Target, a bacterial response regulator or one domain of it: MHLTIEKENLVVKRGDEVINLTKREYELLLTLMENINVVLARDVLLNKVWGYESEVETNVVDVYIRYLRNKIDRPGEKSYIQTVRGTGYVIRS

Starting binder, a nanobody: QVQLVESVGGLVQPGDSLRLSCAASGPFSGNSYFAWFRQVPGKEREFVSHISSSGSPVYADSVEGRFTISRDSAKRTVYLQMNTLAPEDTAAYYCAASFLISIYIDRSSSYDSWGQGTLVTVSS

A model of the two together, with the target as the first chain:
């Protein structure tokens, strides 16, 4: 089963299963999927999803990545989202 | 619904460059994800390159460093700049599109709109 996003309707699916995400989770996943194979630094993700004027620390990105993984990943399989230690996150094709 | 029209290809010498364009029309073409595939007769279509709606490119290993995909949203056009062409690049080149995001960007089944193809021949 593969992960898809239909942007016009804000629908996230894994195969035929609709996955319900919060607004921040959706925006984070969309940002990663719009940049396949590009390692996005935590501060880049923070800026794109929470904005320049956010008072939130970069560790919020790590928390929301965990929330995403809990909702989209399949048990016993590698996560769709790779951690690049010390740098950030990537979705690879 | 998205209609795709590739530019005319050509016959070139090894080491030459060639730029292909793909004009997109129809609803949602500005939000589409685009790719280039190529096909040699008797073989499966081979992934060449992808560009997301935000302009982020991906390349097959065989073309990375030589080919560049780009898009001009105002003109609704996708380009493939092909540099340092070799006889192995001889193929029919196809523009493809989808408005669904999938992690399987290098699979032809991920795209629901296709151009008719344009022949690029690199003489040996």
């Amino acid at each position: 089963m593969h992960l898809t996003i239909e942007k016009e309707n804000l629908v996230v699916k894994r195969g035929d299963e609709v996955i319900n995400l919060t607004k921040r989770e959706y925006e984070l996943l969309l940002t990663l999927m719009e940049n396949i194979n590009v390692v996005l630094a935590r501060d880049v993700l923070l800026n794109k999803v929470w904005g320049y004027e956010s008072e939130v620390e970069t560790n919020v990105v790590d928390v929301y990545i965990r929330y995403l993984r809990n909702k989209i990943d399949r048990p016993g399989e590698k996560s769709y989202i790779q951690t690049v230690r010390g740098t950030g996150y990537v979705i690879r094709s | 619904q998205v209609q795709l029209v590739e530019s005319v290809g050509g016959l070139v010498q090894p080491g030459d460059s060639l730029r292909l364009s793909c004009a997109a029309s129809g609803p949602f073409s500005g939000n589409s994800y685009f790719a280039w595939f190529r096909q040699v007769p008797g073989k499966e279509r081979e992934f060449v390159s992808h560009i997301s709606s935000s302009g982020s490119p991906v390349y097959a290993d065989s073309v990375e460093g030589r080919f560049t995909i780009s898009r001009d949203s105002a003109k609704r056009t996708v380009y493939l700049q092909m540099n340092t062409l070799a006889p192995e690049d001889t193929a029919a080149y196809y523009c493809a599109a989808s408005f669904l995001i999938s992690i399987y960007i290098d699979r032809s089944s991920s795209y629901d709109s296709w151009g008719q193809g344009t022949l690029v021949t690199v003489s040996s």

The site combines the target's N-terminal strand around L3 to E6, the helical residues K7, E8, M33 and E34, and loop residues including H2, I36, Y80 and S93. At the start, the binder's CDR1 and CDR2 make hydrogen bonds around K7, E8 and E34, while CDR3 lies against the strand and nearby side chains. Numbering is sequential along each chain, with no antibody scheme.

All structures and binding outcomes here are computed from modelled interfaces, not measured. Each mutant is compared with the parent sequence, meaning the best design up to that point.

## Binder positions 101 and 103

What is the predicted binding outcome of I101->Y/I103->H?

Greatly impaired binding. In the parent, I101 forms a backbone hydrogen bond with the target's I5 and rests against I5 and M33, while I103 touches the target's Y80. The mutant cannot be placed reliably, so its contacts are unknown. Rigid, partly polar rings may fit poorly where aliphatic side chains sat.

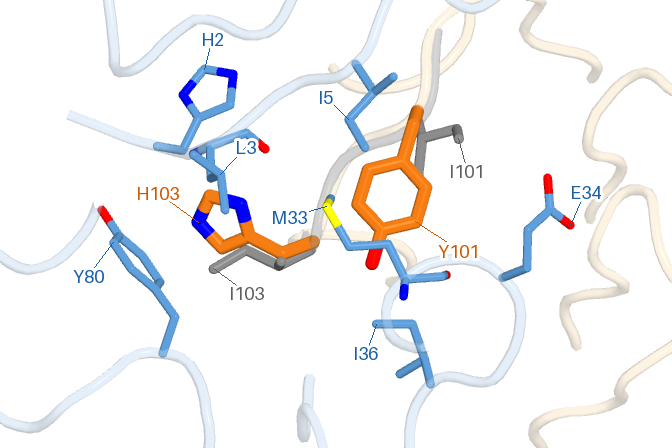
I101->Y/I103->H is laid onto the parent's pose near target I5, M33 and Y80, with old side chains gray, new ones orange and target residues blue. Dashes in these pictures mark polar contacts in a single prediction; the text follows the consensus of the predictions, so the two can differ.

## Binder positions 103 and 105

Does I103->A/I105->Q improve modelled binding, or is it a liability?

It is a large predicted liability. The two isoleucines lie against the target's Y80 and S93 respectively, and without them the model finds no dependable arrangement. Alanine is much smaller and glutamine is polar, so lost hydrophobic contact is a plausible cause, though either swap could be responsible.

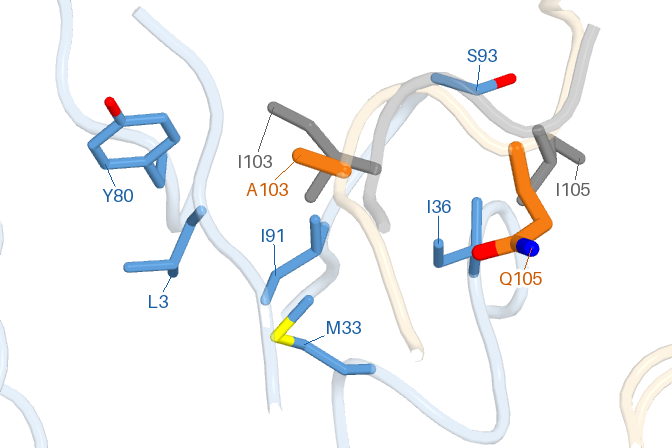
I103->A/I105->Q is shown with target L3, M33, Y80 and S93.

## Binder positions 58 and 101

Should I prioritize V58->N/I101->L when choosing which binders to make?

Yes, predicted binding rises sharply. V58 only rests against the target's I36, whereas N58 hydrogen bonds to the I36 backbone and to N37. An amide probably suits this loop because it offers both a donor and an acceptor. L101 keeps the backbone bond to the target's I5, while its packing shifts from I5 and M33 to M33 and E34. The two contributions cannot be separated, and both swaps enter the parent sequence.

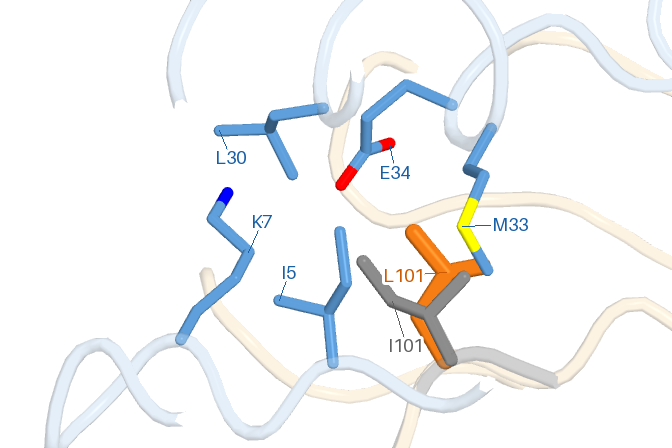
I101->L is shown with target I5, M33 and E34.

## Binder positions 31 and 99

Is binding expected to be tighter or looser after N31->S/F99->L?

Neither, really. N31 hydrogen bonds to the target's K7 and E8, while the shorter serine only grazes K7. Position 99 makes little contact as either residue, and the binder's L101 regains contact with the target's I5. The N31 bonds seem dispensable, or their loss is offset. The parent stays.

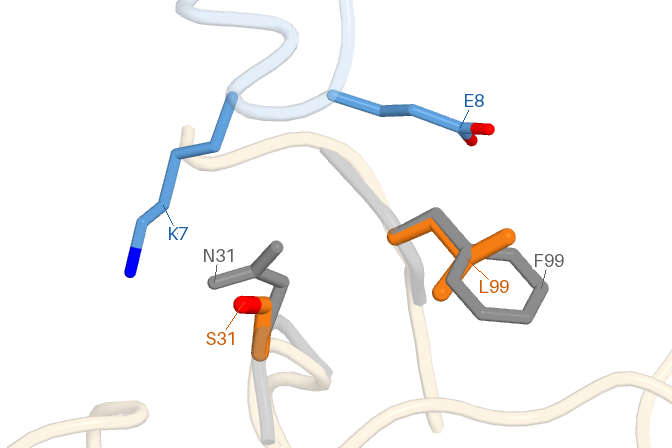
N31->S/F99->L is shown with target K7 and E8.

## Binder positions 54 and 102

Is predicted binding preserved in the S54->V/S102->H mutant?

Preserved and improved. V54 trades serine's hydrogen bonds with the target's E34 for packing against it. H102 settles against the target's T4, which the small serine only skims. Elsewhere, the binder's L101 contacts I5, the backbones of I103 and I105 bond to the target's S93, and N31 loses its bond to E8. Fuller surface contact may outweigh the lost bonds. Both swaps are carried forward.

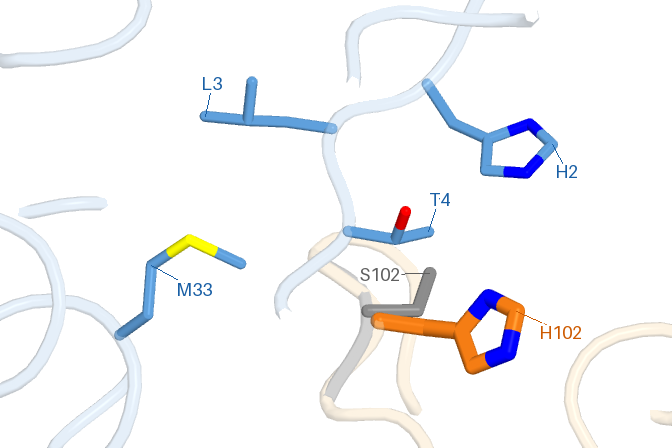
S102->H is shown with target H2, L3, T4 and M33.

## Binder positions 102 and 103

How does H102->I/I103->F affect modelled binding?

Predicted binding is impaired. I102 still touches the target's T4, and F103 retains a backbone bond with the target's L3. The ring, however, gives up isoleucine's packing on H2 and L3, keeping Y80 and I91 and adding R92 and S93. Both backbone bonds to S93 disappear. Phenylalanine may sit less well against the strand, but the loss of histidine could also matter. Neither swap is kept.

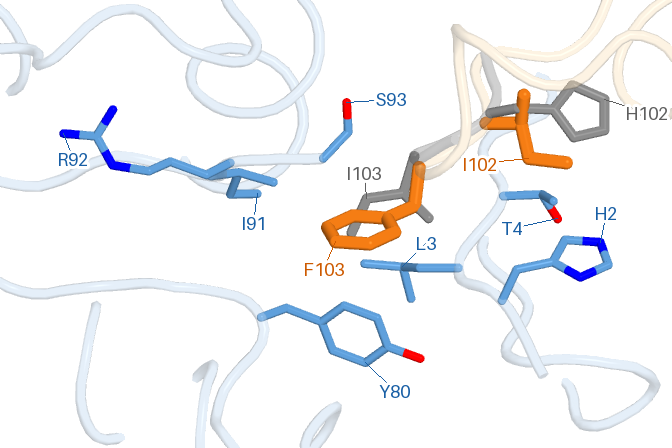
H102->I/I103->F is shown with target L3, T4, Y80 and I91.

## Binder positions 31, 58 and 102

Is N31->Q/N58->Y/H102->Y a predicted gain or a liability?

A severe liability in the model. Q31 loses the bond to the target's K7 and finds no stable partner. Y58 leans on the target's N37 but forfeits both hydrogen bonds to that loop, while Y102 contacts T4 as histidine does. The binder's S56 gains a bond to the target's N35. Losing the N58 bonds is a plausible cost, though three simultaneous swaps leave the cause open.

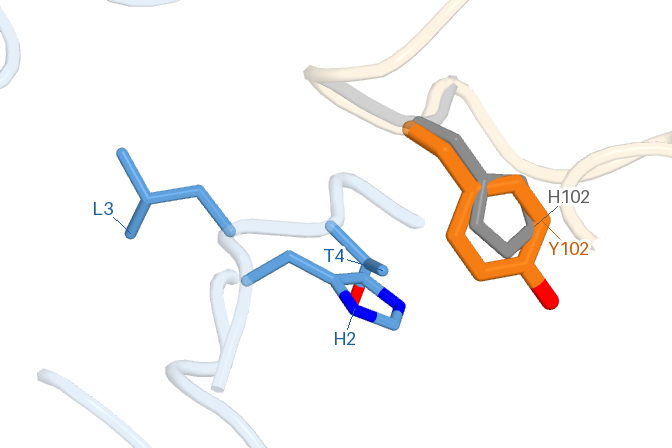
H102->Y is shown with target H2, L3 and T4.

## Binder positions 52 and 100

Does S52->L/L100->D deserve priority among binders to make?

No, predicted binding falls steeply. S52 hydrogen bonds to both the backbone and side chain of the target's E34, and leucine can only pack there. D100 puts a negative charge beside the target's acidic E6, where leucine made a neutral contact. The binder's N31 and S53 also lose bonds to K7, although Y33 gains one. Repulsion and a poorly satisfied E34 probably both hurt.

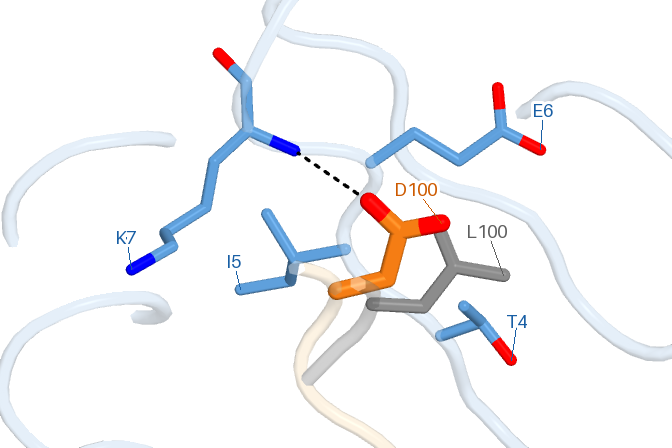
L100->D is shown with target T4, I5, E6 and K7.

## Binder positions 52, 100 and 104

Does the model give tighter or looser binding after S52->T/L100->I/Y104->G?

Tighter, by prediction. T52 keeps a hydroxyl and both bonds to the target's E34, while adding a methyl group. I100 touches the target's T4 as well as E6, and its branched shape generally suits an extended backbone. G104 gives up tyrosine's contact with the target's H2. The binder's I103 now reaches M33 but loses its S93 bond, and the contacts of S56 with N35 and L101 with I5 lapse. No single swap can be credited, and all three join the parent sequence.

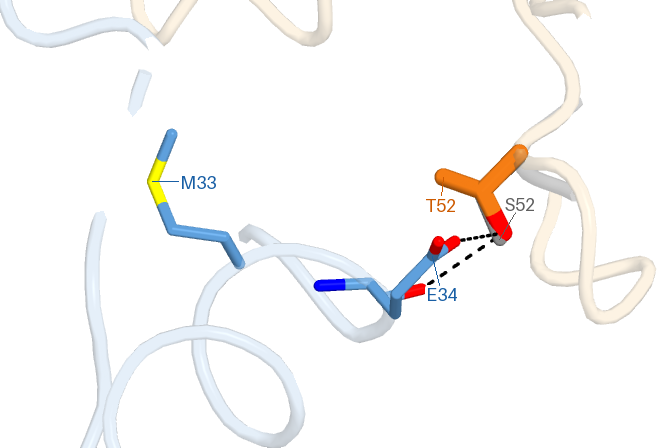
S52->T is shown with target M33 and E34.

## Binder positions 102 and 107

Is binding expected to hold up in the H102->Y/R107->Y mutant?

No, predicted binding is greatly reduced. Y102 still lies on the target's T4, Y107 presses on H2 where arginine only brushes it, and the binder's I100 loses contact with E6. These small changes do not explain so large a drop. Both mutants containing Y102 fare badly, which makes it suspect without proving it the cause.

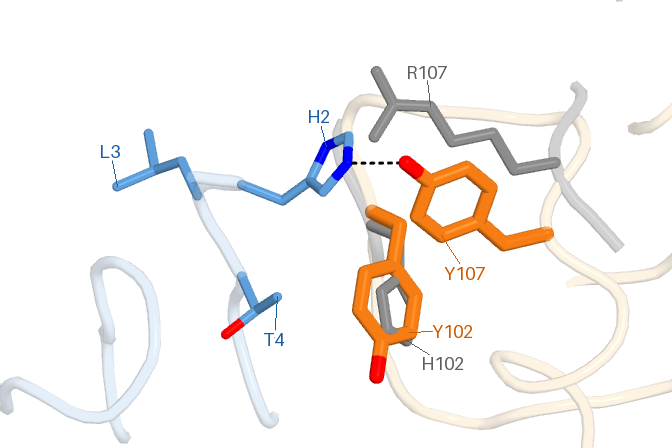
H102->Y/R107->Y is shown with target H2, L3 and T4.

## Binder positions 53 and 99

What does S53->T/F99->L do to predicted binding?

It leaves it about unchanged. T53 reproduces serine's hydrogen bonds to the target's K7 and E34, as expected of another small hydroxyl residue. Position 99 remains at the fringe of the target's I5. The binder's F28 picks up contact with E8, while N31 lets go of K7. The parent is retained.

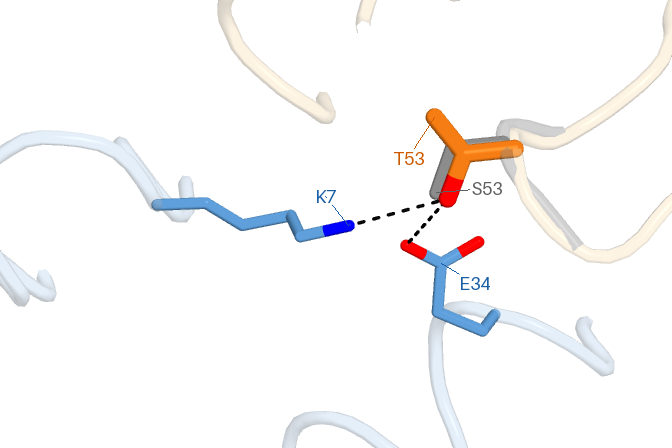
S53->T is shown with target K7 and E34.

## Binder positions 53 and 106

Does S53->T/D106->S help or hinder modelled binding?

Neither, it is predicted to be neutral. T53 again keeps the bonds to the target's K7 and E34, and the binder's N31 again loses K7. Position 106 has no lasting target contact as aspartate or serine. Two neutral mutants suggest that position 53 accepts either serine or threonine. Neither swap is adopted.

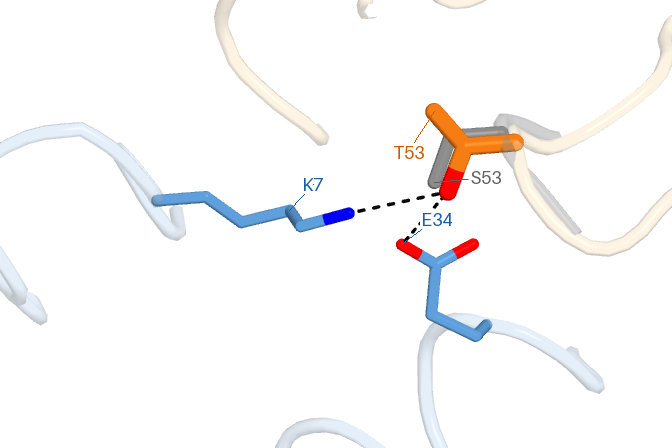
S53->T is drawn beside target K7 and E34.

## Binder positions 31 and 103

Should N31->E/I103->M move up the list of binders to make?

There is no particular reason, as predicted binding is about the same. E31 replaces a hydrogen bond to the target's K7 with a salt bridge, which may add little if exposed to water. M103 keeps the backbone bond to the target's L3 and packs against L3, M33 and Y80, exchanging I91 for H2. The binder's G104 also gains a backbone bond to H2. Flexible, nonpolar methionine seems able to stand in for isoleucine, but the parent stays.

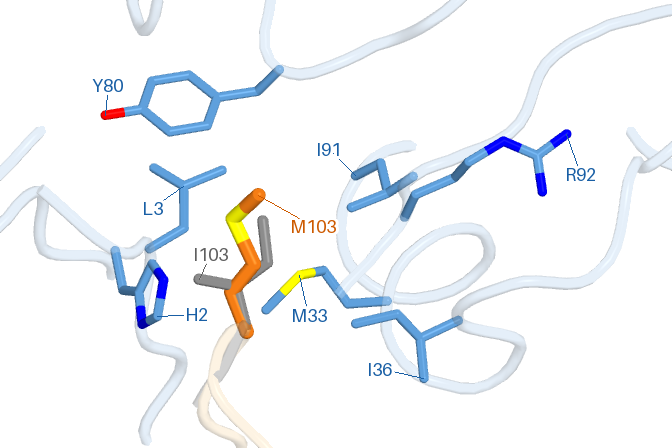
I103->M is shown with target H2, L3, M33, Y80 and I91.

## Binder positions 31 and 103 again

Tighter or looser predicted binding after N31->Y/I103->R?

Far looser, with no trustworthy placement from which to read new contacts. In the parent, N31 bonds to the target's K7, and I103 sits among the target's L3, M33, Y80 and I91. Burying arginine's charge in that hydrophobic cluster would probably be costly, though the bulk of Y31 may contribute.

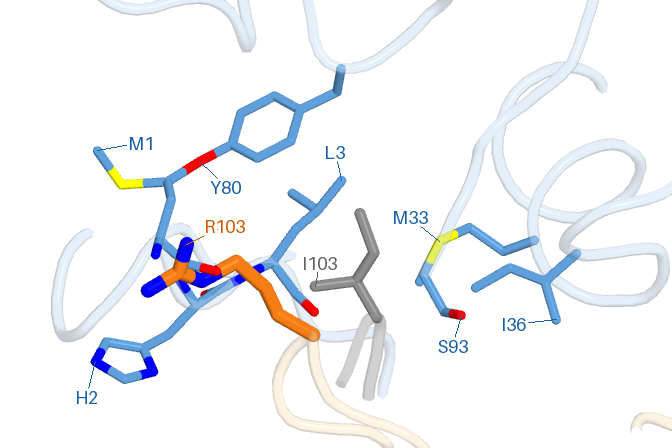
I103->R is laid onto the parent's pose near target L3, M33 and Y80.

## Binder positions 33 and 103

Does modelled binding survive in the Y33->H/I103->Q mutant?

No, it is predicted to be much reduced, and the mutant's position on the target is uncertain. The binder's Y33 normally packs against and hydrogen bonds to the target's E34, which a shorter histidine might not reach. Glutamine resembles methionine in length but would bring a polar amide into the cluster around the target's L3 and M33. Either change could undermine the interface.

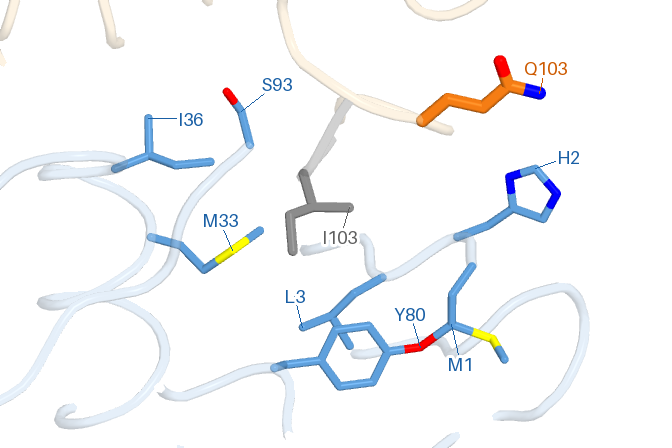
I103->Q is laid onto the parent's pose near target L3, M33 and Y80.

## Binder positions 56 and 103

How would you describe predicted binding for S56->A/I103->L?

Impaired. Position 56 only skirts the target's E34 and N35 as either residue. L103 keeps the backbone bond to the target's L3 and the packing on L3, M33 and Y80, but touches I36 in place of I91. Side-chain shape may matter as well as hydrophobicity. Lost I91 contact alone is a weak explanation, since the neutral methionine mutant loses it too, and the missing S56 hydroxyl cannot be ruled out.

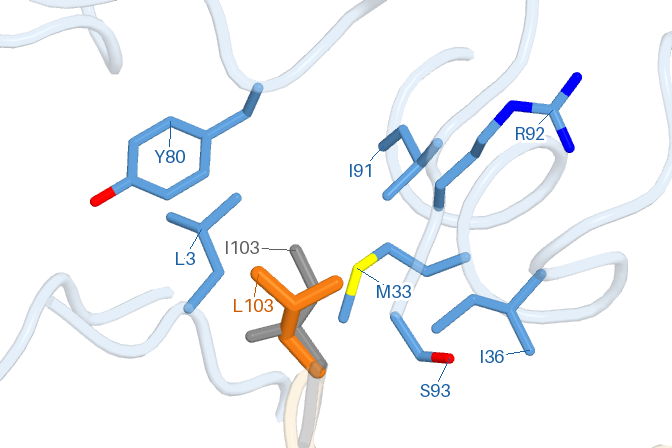
I103->L is shown with target L3, M33, I36, Y80 and I91.

## Binder positions 33 and 52

Is Y33->F/T52->S expected to be an asset or a liability?

A liability for predicted binding. Without its hydroxyl, the binder's F33 cannot bond to the target's E34 and rests on K7 instead. S52 keeps the bond to the E34 backbone but loses the one to its side chain, and the binder's S53 loses its backbone bond to E34. S56 regains contact with the target's N35. Serine at 52 makes both bonds in earlier parents, so removing the tyrosine hydroxyl may be what loosens the network.

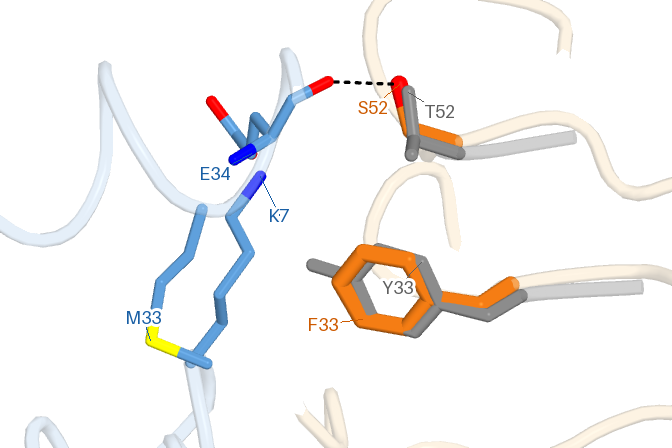
Y33->F/T52->S is shown with target K7, M33 and E34.

## The best design and what the target favors

The best design carries S52->T/S54->V/V58->N/L100->I/I101->L/S102->H/Y104->G. It has a confidently modelled interface and is predicted to bind far better than the starting nanobody.

Its sequence: QVQLVESVGGLVQPGDSLRLSCAASGPFSGNSYFAWFRQVPGKEREFVSHITSVGSPNYADSVEGRFTISRDSAKRTVYLQMNTLAPEDTAAYYCAASFILHIGIDRSSSYDSWGQGTLVTVSS

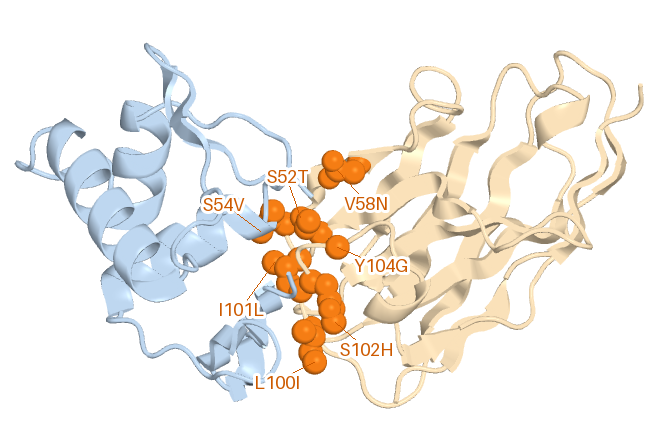
The final complex shows the target in pale blue, the binder in pale orange and the side chains that differ from the start as orange spheres.

Because every mutant combines swaps, preferences at single positions are inferences. The predictions favor a CDR3 that pairs with the target's N-terminal strand, through backbone bonds from binder 101 to I5 and from binder 103 to L3. Its side chains are mostly aliphatic: isoleucine at 100 over the target's T4 and E6, leucine at 101 against M33 and E34, isoleucine at 103 among L3, M33, Y80 and I91, and isoleucine at 105 against I36 and S93. Histidine is favored at 102, over T4, and methionine appears tolerable at 103.

Around the target's E34, the predictions favor hydroxyl groups: tyrosine at binder 33, and threonine or serine at 52 and 53, with valine packing alongside at 54. Asparagine at 58 supplies hydrogen bonds to the target's I36 backbone and N37. Binder positions 31, 99 and 106 appear to have some latitude, and 104 needs no large side chain.

The predictions argue against small, polar, charged or aromatic residues at binder 103, and suggest caution even with leucine there. They also disfavor tyrosine at 101 or 102, a negative charge beside the target's E6, and swaps that remove the hydrogen bonds made by binder positions 33, 52 and 58.